# Changes to an antibody Fv against a bacterial oxidoreductase C-terminal domain-containing protein

Target sequence: AGLSTGHDRAVLRGDPATRSFSVVYLKQGRVIAIDCVNATKDYVQGRMIVTAGLQATPGQLADTRTPLKELLAS

Starting Fv, numbered sequentially along each chain: VH: EVQLVESGGGLVKPGGSLRLSCAASGFTLDASLIHWVRQAPGKGLEWVSSIFVAALSIYYADSVKGRFTISRDNSGNSLFLQMNSLRVEDTAVYYCARADIVGRISIDGDYSFNWGQGTLVTVSS VL: QSVLTQTPSASGTPGQRVTISCSGSRSSIRGYYIYWFQQFPGAAPQLLIYRNNNRPSGVPARFSGSKSDTSASLAISGLRSEDEAHYYCAAQQANTLILVFGGGTKVTVL

Every structure and binding effect described here is computed, not measured.

## Heavy-chain I101P

Heavy-chain Ile101, in CDR-H3, rests against target Asp35. Proline here is predicted to be harmful, so the starting design remains the incumbent. Pro101 still meets Asp35, and heavy-chain Ser57 gains contact with target Phe21. The contacts do not explain the loss, though proline may restrict the loop's shape.

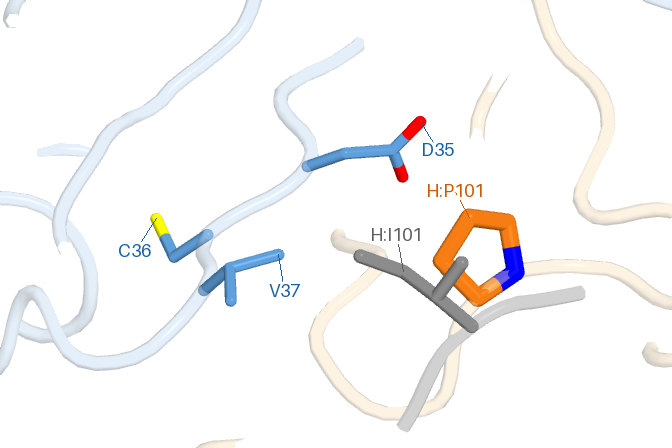
Heavy-chain I101P near target Asp35, with the old side chain gray, the new one orange and target residues blue. Each close-up shows one of several predicted models, with close polar atoms joined by dashes; the text follows the consensus of the predictions, so the two can differ.

## Heavy-chain F52V + S57R and light-chain L97V

In CDR-H2, Phe52 lies against target Phe21, Val23 and Asp35, while Ser57 grazes Pro16 and Phe21. In CDR-L3, Leu97 contacts target Val37. The modelled interface deteriorates sharply, and the variant is dropped. No reliable pose emerges. Valine may be too small to replace the phenylalanine ring, but the three effects cannot be separated.

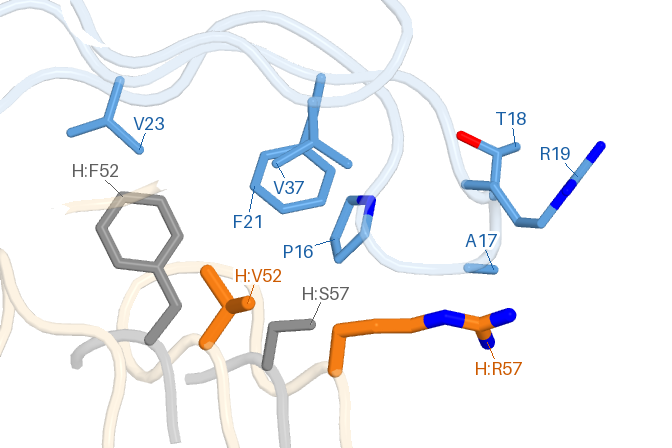
Heavy-chain F52V + S57R near target Pro16, Phe21 and Val23.

## Heavy-chain G103A + R104A + I105V

In CDR-H3, Gly103 and Ile105 form backbone hydrogen bonds with target Cys36 and Ile34, respectively. Ile105 also nestles among target Ile34, Tyr43, Arg47 and Val50, and Arg104 contacts target Leu3 and Asp35. These changes are predicted to diminish binding greatly, and the incumbent stays. The complex is too uncertain to read, but shortening two contacting side chains plausibly costs packing.

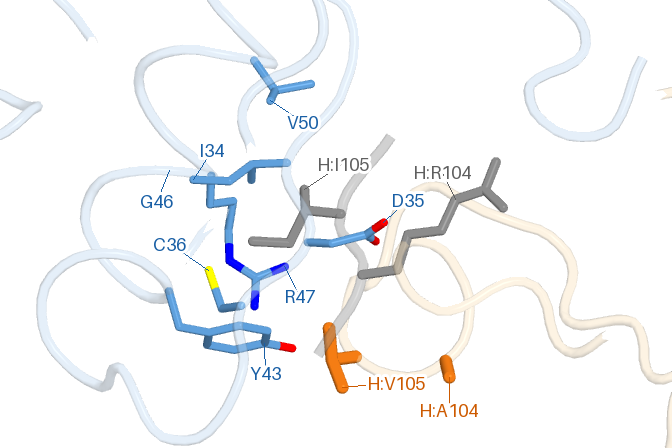
Heavy-chain R104A + I105V laid onto the incumbent's pose, near target Ile34, Asp35 and Tyr43.

## Heavy-chain T28Y + D30V + I105D

In CDR-H1, Thr28 brushes target His7, and Asp30 brushes His7 and Tyr25. Heavy-chain Ile105 occupies the patch around target Ile34 and Val50. The modelled interaction gets much weaker, so nothing is kept. The new contacts are uncertain. A charge at 105 probably suits that largely nonpolar patch poorly, although the other changes may contribute.

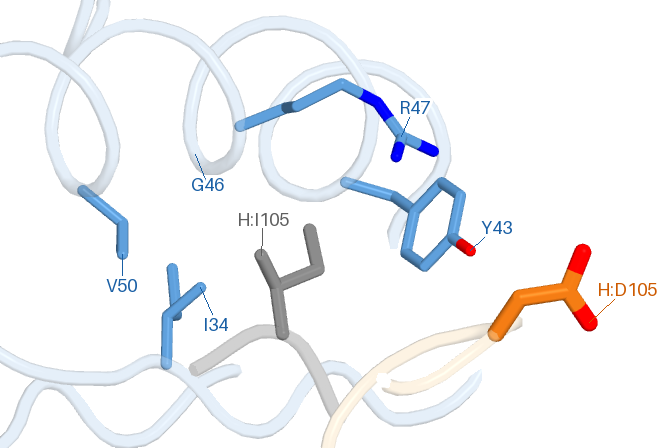
Heavy-chain I105D laid onto the incumbent's pose, near target Ile34, Tyr43 and Val50.

## Heavy-chain D108L

Asp108, in CDR-H3, makes only glancing contact with target Ser4 and Thr5. Leucine is predicted to be very harmful and is discarded. It leaves no dependable pose to inspect. A carboxylate can accept hydrogen bonds from these polar neighbours and leucine cannot, which may be why so light a contact matters.

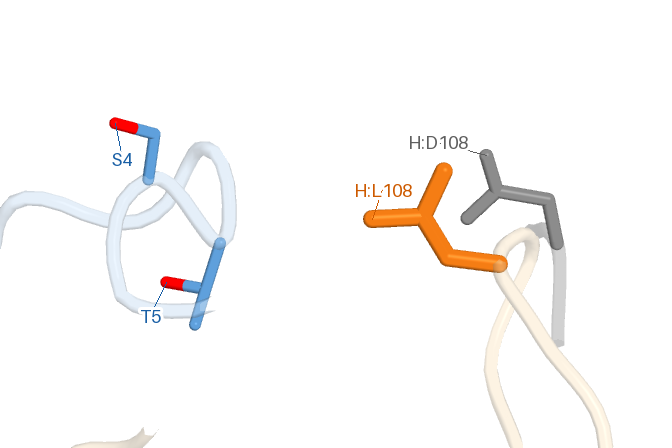
Heavy-chain D108L beside target Ser4 and Thr5.

## Heavy-chain F52V + R104S and light-chain N95V

Heavy-chain Phe52 covers target Phe21, Val23 and Asp35, and heavy-chain Arg104 meets Leu3 and Asp35. Light-chain Asn95, in CDR-L3, touches target Asn38. The modelled interface deteriorates severely, leaving the incumbent in place. The Fv cannot be positioned with confidence. Shrinking two large side chains around target Asp35 is a plausible cause, though neither change is tested alone.

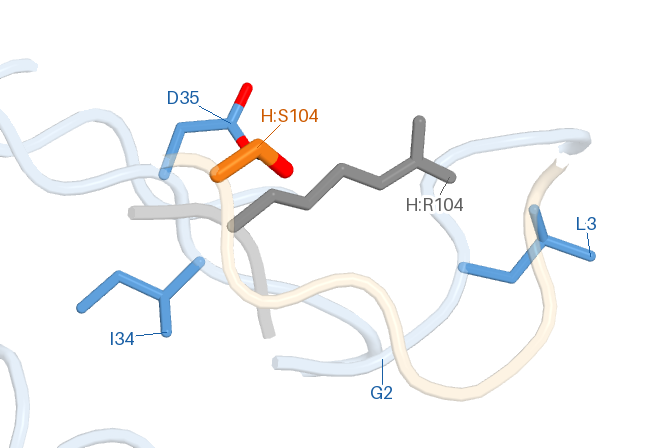
Heavy-chain R104S near target Gly2, Leu3 and Asp35.

## Heavy-chain G26K + S57Q + R98A

Gly26, in CDR-H1, skims target Ala1 and Gly2, and heavy-chain Ser57 skims Pro16 and Phe21. Arg98, at the base of CDR-H3, has no consistent target contact. Together the changes are predicted to boost binding, and this variant becomes the incumbent.

Gln57 now lies against target Pro16 and Phe21, while neither Lys26 nor Ala98 holds a target contact. Glutamine's longer reach may help, but indirect effects of the other two changes are also possible.

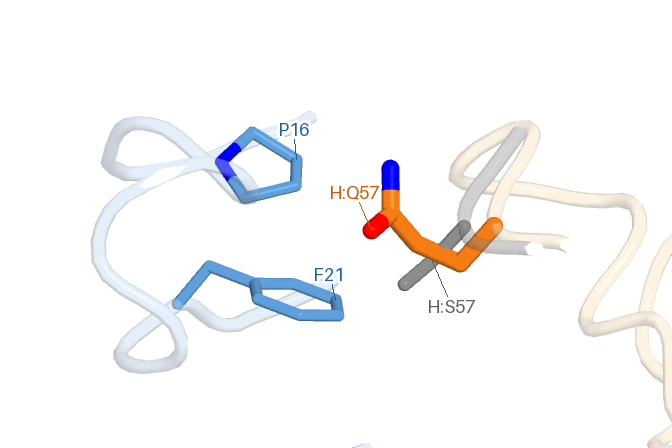
Heavy-chain S57Q beside target Pro16 and Phe21.

## Heavy-chain A31T + F52M + I107S

Ala31, in CDR-H1, contacts target Tyr25, and heavy-chain Phe52 covers Phe21, Val23 and Asp35. Ile107, in CDR-H3, meets target Ile32 through packing and a backbone hydrogen bond. The combination is predicted to be harmless but offers no gain, and it is not kept.

Thr31 only grazes Tyr25, while Met52 contacts target Phe21, Asp35 and Val37. Ser107 keeps the backbone bond and adds another hydrogen bond to the Ile32 backbone, and heavy-chain Ser32 gains one to Asp35. Methionine's bulk and the new polar contacts may offset the lost packing.

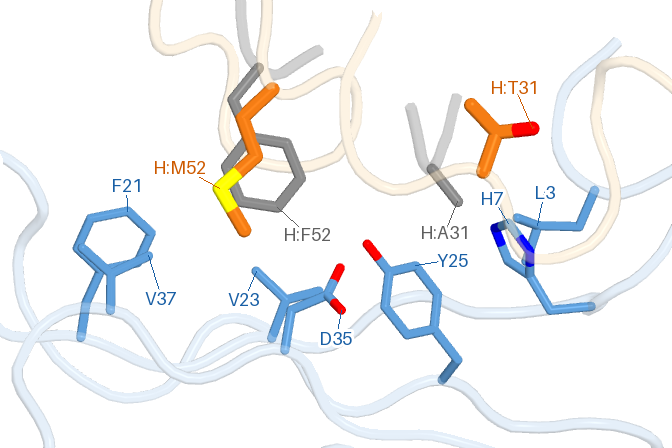
Heavy-chain A31T + F52M near target Phe21, Tyr25 and Asp35.

## Heavy-chain A31M + N114L and light-chain L97I

Heavy-chain Ala31 sits against target Tyr25, and Asn114, in CDR-H3, has no persistent target partner. Light-chain Leu97 only brushes target Val37 in this incumbent. The modelled interaction gets far weaker, and the variant is set aside. Without a trustworthy pose, the cause is unclear, though methionine may be too long for the space at 31.

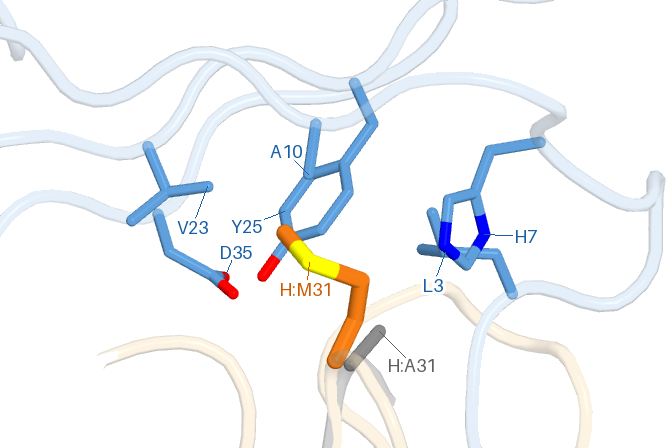
Heavy-chain A31M laid onto the incumbent's pose, near target Leu3, His7 and Tyr25.

## Heavy-chain G103Q

Heavy-chain Gly103 offers only a backbone hydrogen bond to target Cys36. With glutamine, the modelled interface improves greatly, giving a new incumbent. Gln103 preserves that bond and adds packing against target Cys36 and Tyr43. This change comes alone, so the gain belongs to it. The side chain probably fills space that glycine leaves empty, without disturbing the backbone pairing.

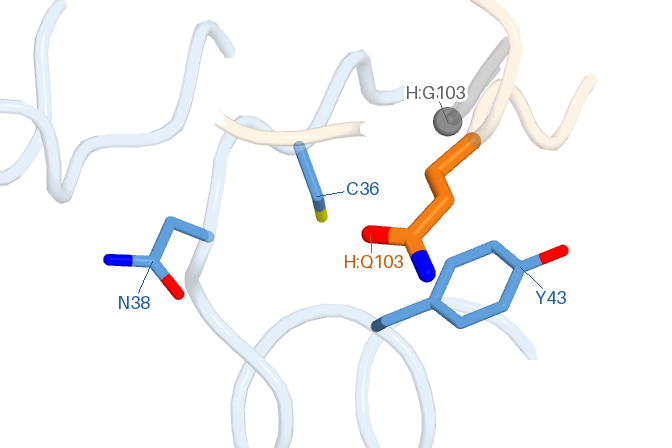
Heavy-chain G103Q near target Cys36, Asn38 and Tyr43.

## Heavy-chain I105M + I107T and light-chain N95Q

Heavy-chain Ile105 contacts target Ile34, Tyr43, Gly46, Arg47 and Val50, and heavy-chain Ile107 contacts Ile32 and Val50. Both also bond to the target backbone. Light-chain Asn95 meets target Asn38. This set is predicted to be strongly harmful and is rejected.

Met105 keeps its backbone bond but loses Gly46 and Val50. Thr107 retains Val50 but loses both the packing and the bond with Ile32, while Gln95 still meets Asn38. A looser fit of CDR-H3 against the target's strand and helix is the likely cause.

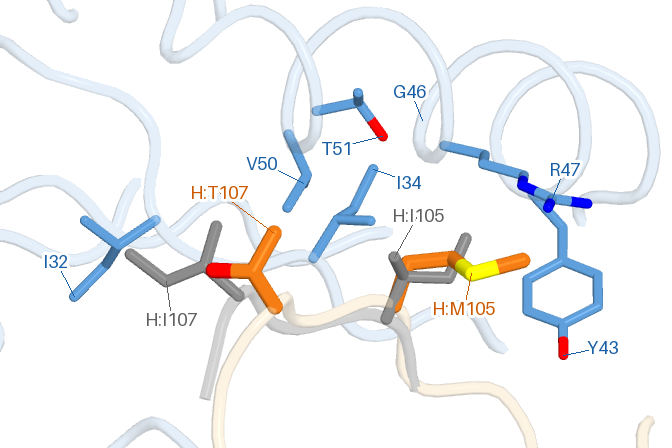
Heavy-chain I105M + I107T near target Ile32, Ile34 and Val50.

## Heavy-chain F52Y + Q57S

Heavy-chain Phe52 rests on target Phe21, Val23 and Asp35. Heavy-chain Gln57, here returned to serine, rests on Pro16 and Phe21. The pair is predicted to be helpful, and both changes enter the incumbent.

Tyr52 keeps the ring's contacts and adds hydrogen bonds to target Tyr25 and Asp35, while Ser57 retains only Phe21. Elsewhere, heavy-chain Ala55 and Tyr59 gain contact with target Pro16 and Arg19, respectively, and heavy-chain Arg104 bonds to the target Gly2 backbone. Tyrosine seems suited to a nonpolar patch with polar groups at its rim, although its effect is not isolated.

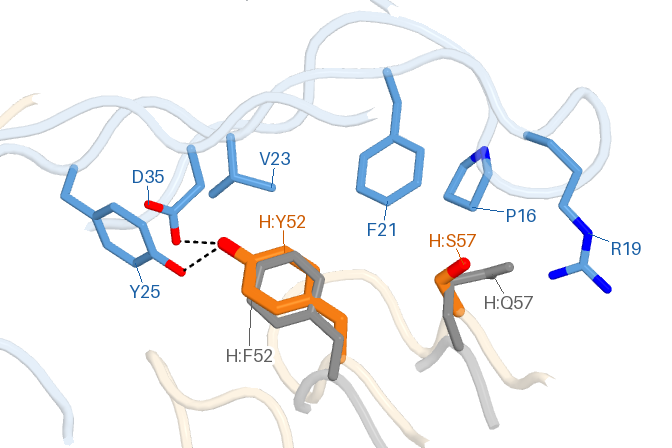
Heavy-chain F52Y + Q57S near target Phe21, Tyr25 and Asp35.

## Light-chain N95S

Light-chain Asn95 lies against target Asn38. Serine leaves the modelled interaction about as strong, so the incumbent stands. Ser95 keeps the contact, and light-chain Ala94 gains a backbone hydrogen bond with Asn38. The amide at 95 appears dispensable.

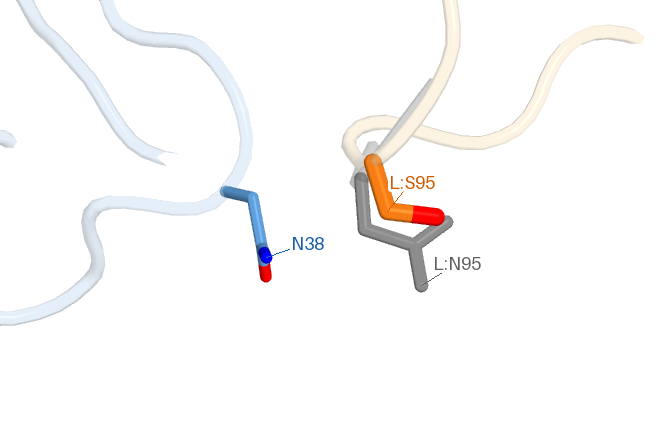
Light-chain N95S beside target Asn38.

## Heavy-chain D100V + S106M

In CDR-H3, Asp100 hydrogen-bonds to the backbone of target Gly2, and Ser106 touches target Ala33. The changes are predicted to diminish binding and are not carried forward.

Val100 trades the bond for contact with target Gly2 and Leu3, and Met106 reaches Thr5 as well as Ala33. Target Leu3 now meets heavy-chain Phe27 and Ala98 instead of Ala31 and Arg104, and heavy-chain Ile107 shifts its packing from target Ile32 to Val50. The lost bond and these rearrangements may outweigh the added nonpolar contact.

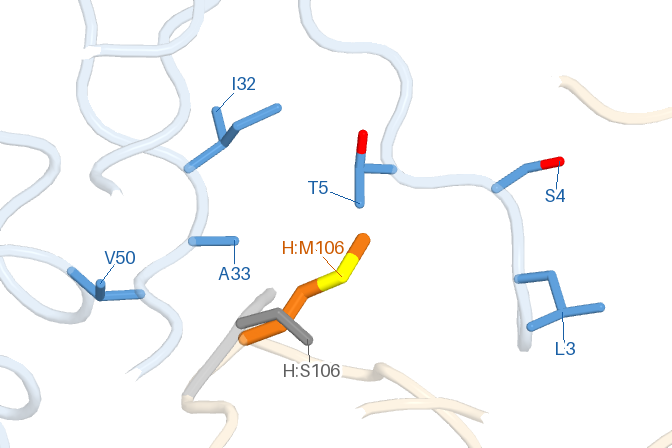
Heavy-chain S106M near target Thr5, Ile32 and Ala33.

## Heavy-chain Y59Q and light-chain L97Y

Tyr59, in CDR-H2, leans on target Arg19, and light-chain Leu97 on target Val37. The modelled interface is essentially no better or worse, and the incumbent is retained. Gln59 still reaches Arg19, while Tyr97 only skims target Phe21 and Val37. Both sites seem to allow some variation, unless opposing effects cancel.

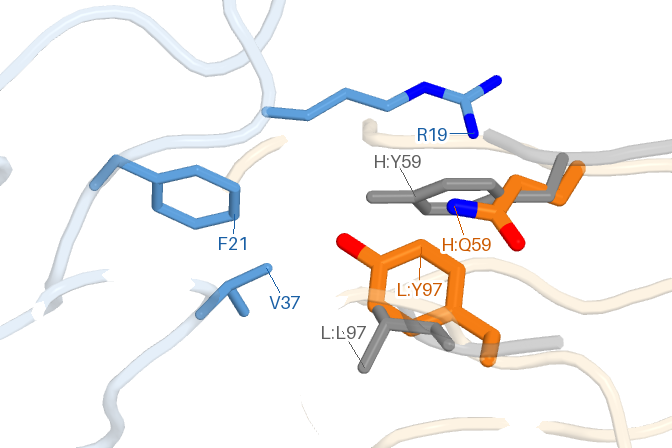
Heavy-chain Y59Q and light-chain L97Y near target Arg19, Phe21 and Val37.

## Heavy-chain Y52F + I101P and light-chain A94P

Heavy-chain Tyr52 hydrogen-bonds to target Tyr25 and Asp35, and heavy-chain Ile101 touches Asp35. Light-chain Ala94 grazes target Val37 and Asn38. The modelled interaction gets weaker, so the variant is dropped.

Phe52 keeps the packing and adds Val37 but loses both hydrogen bonds. Each proline keeps its predecessor's contacts. The missing hydroxyl may matter, but I101P alone is already predicted to be harmful in the starting design and could account for the loss.

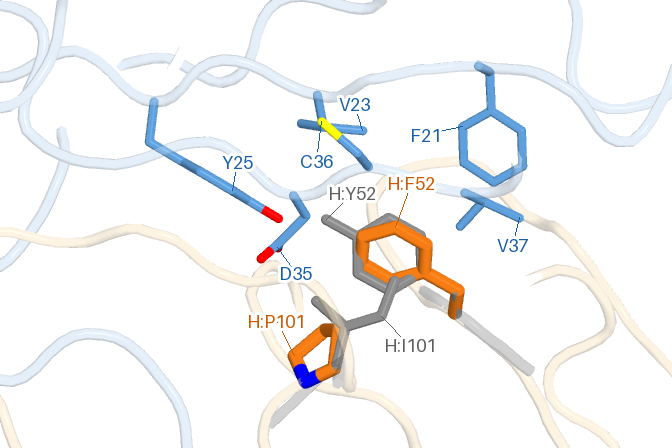
Heavy-chain Y52F + I101P near target Tyr25, Asp35 and Val37.

## Heavy-chain I107L and light-chain L97F

Heavy-chain Ile107 contacts target Thr5 and Ile32 and pairs with the Ile32 backbone. Light-chain Leu97 meets target Val37. The modelled interface deteriorates, and neither change is kept. Phe97 still meets Val37, but Leu107 contacts only target Val50. The lost backbone bond is a likely cause: the Thr107 variant also loses it and fares worse, whereas the tolerated Ser107 variant keeps it.

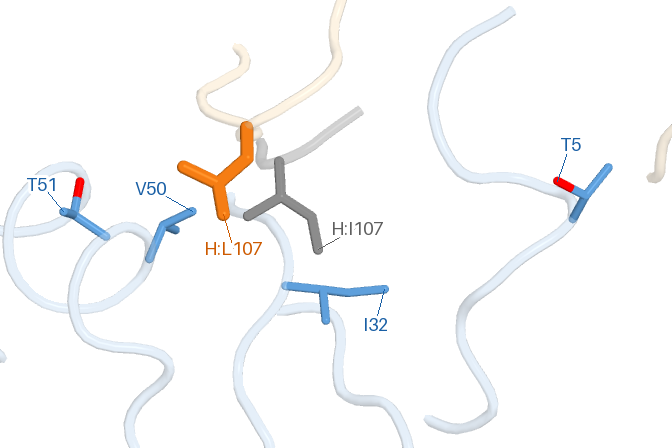
Heavy-chain I107L near target Thr5, Ile32 and Val50.

## Heavy-chain D30Q and light-chain A94S

Heavy-chain Asp30 hydrogen-bonds to target His7, and light-chain Ala94 brushes target Val37 and Asn38. The changes are predicted to be harmless, without displacing the incumbent. Gln30 keeps the bond, and Ser94 makes the same faint contacts. Hydrogen bonding may matter more than charge at 30.

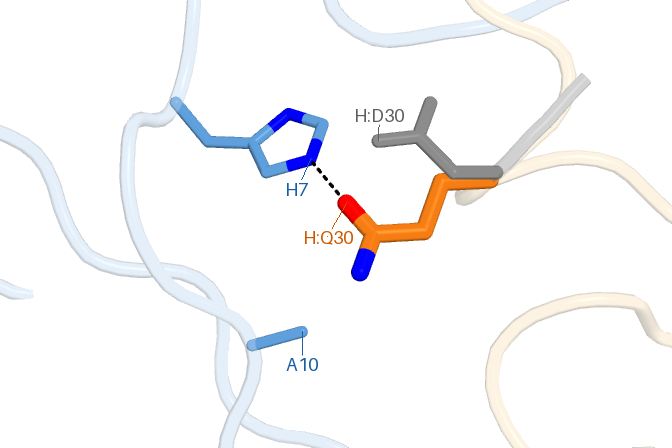
Heavy-chain D30Q near target His7 and Ala10.

## The final design and what the predictions favor

The best design carries heavy-chain G26K + F52Y + R98A + G103Q, with position 57 back at serine and the light chain unchanged. Its modelled interaction is much stronger than the starting design's, and its interface is predicted with confidence.

Final sequence: VH: EVQLVESGGGLVKPGGSLRLSCAASKFTLDASLIHWVRQAPGKGLEWVSSIYVAALSIYYADSVKGRFTISRDNSGNSLFLQMNSLRVEDTAVYYCAAADIVQRISIDGDYSFNWGQGTLVTVSS VL: QSVLTQTPSASGTPGQRVTISCSGSRSSIRGYYIYWFQQFPGAAPQLLIYRNNNRPSGVPARFSGSKSDTSASLAISGLRSEDEAHYYCAAQQANTLILVFGGGTKVTVL

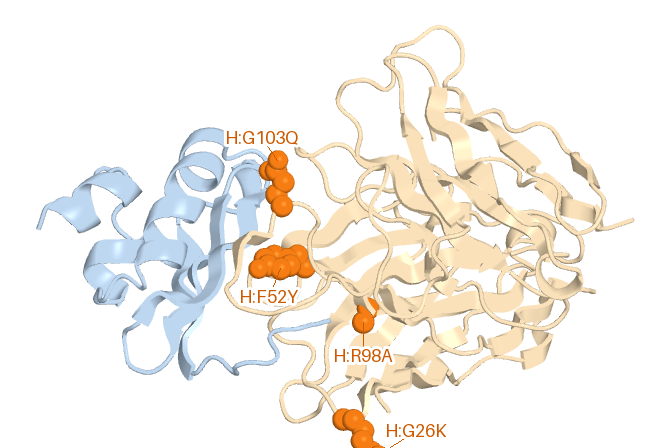
The final complex, with the target pale blue, the binder pale orange and side chains that differ from the start as orange spheres.

The predictions favor a CDR-H3 whose backbone at 103, 105 and 107 pairs with target Cys36, Ile34 and Ile32. Glutamine at heavy-chain 103, reaching target Tyr43, is the clearest single gain. Isoleucine appears best among the residues tried at 105, between the target's strand and helix. At 107, keeping the backbone bond seems more important than hydrophobicity.

Around this core, the models favor tyrosine at heavy-chain 52, covering target Phe21 and Val23 while bonding to Tyr25 and Asp35. They also retain three charged heavy-chain residues: Arg104 forms a salt bridge with target Asp35, Asp100 bonds to target Gly2, and Asp108 bonds to target Ser4 and Thr5. Heavy-chain 30 and 59 and light-chain 95 accept some other polar side chains.

The predictions argue most directly against proline at heavy-chain 101 and leucine at 108. Less certainly, because the changes come in combinations, they disfavor valine at heavy-chain 52 or 100, a short side chain at 104, aspartate at 105, and methionine at 31 or 106.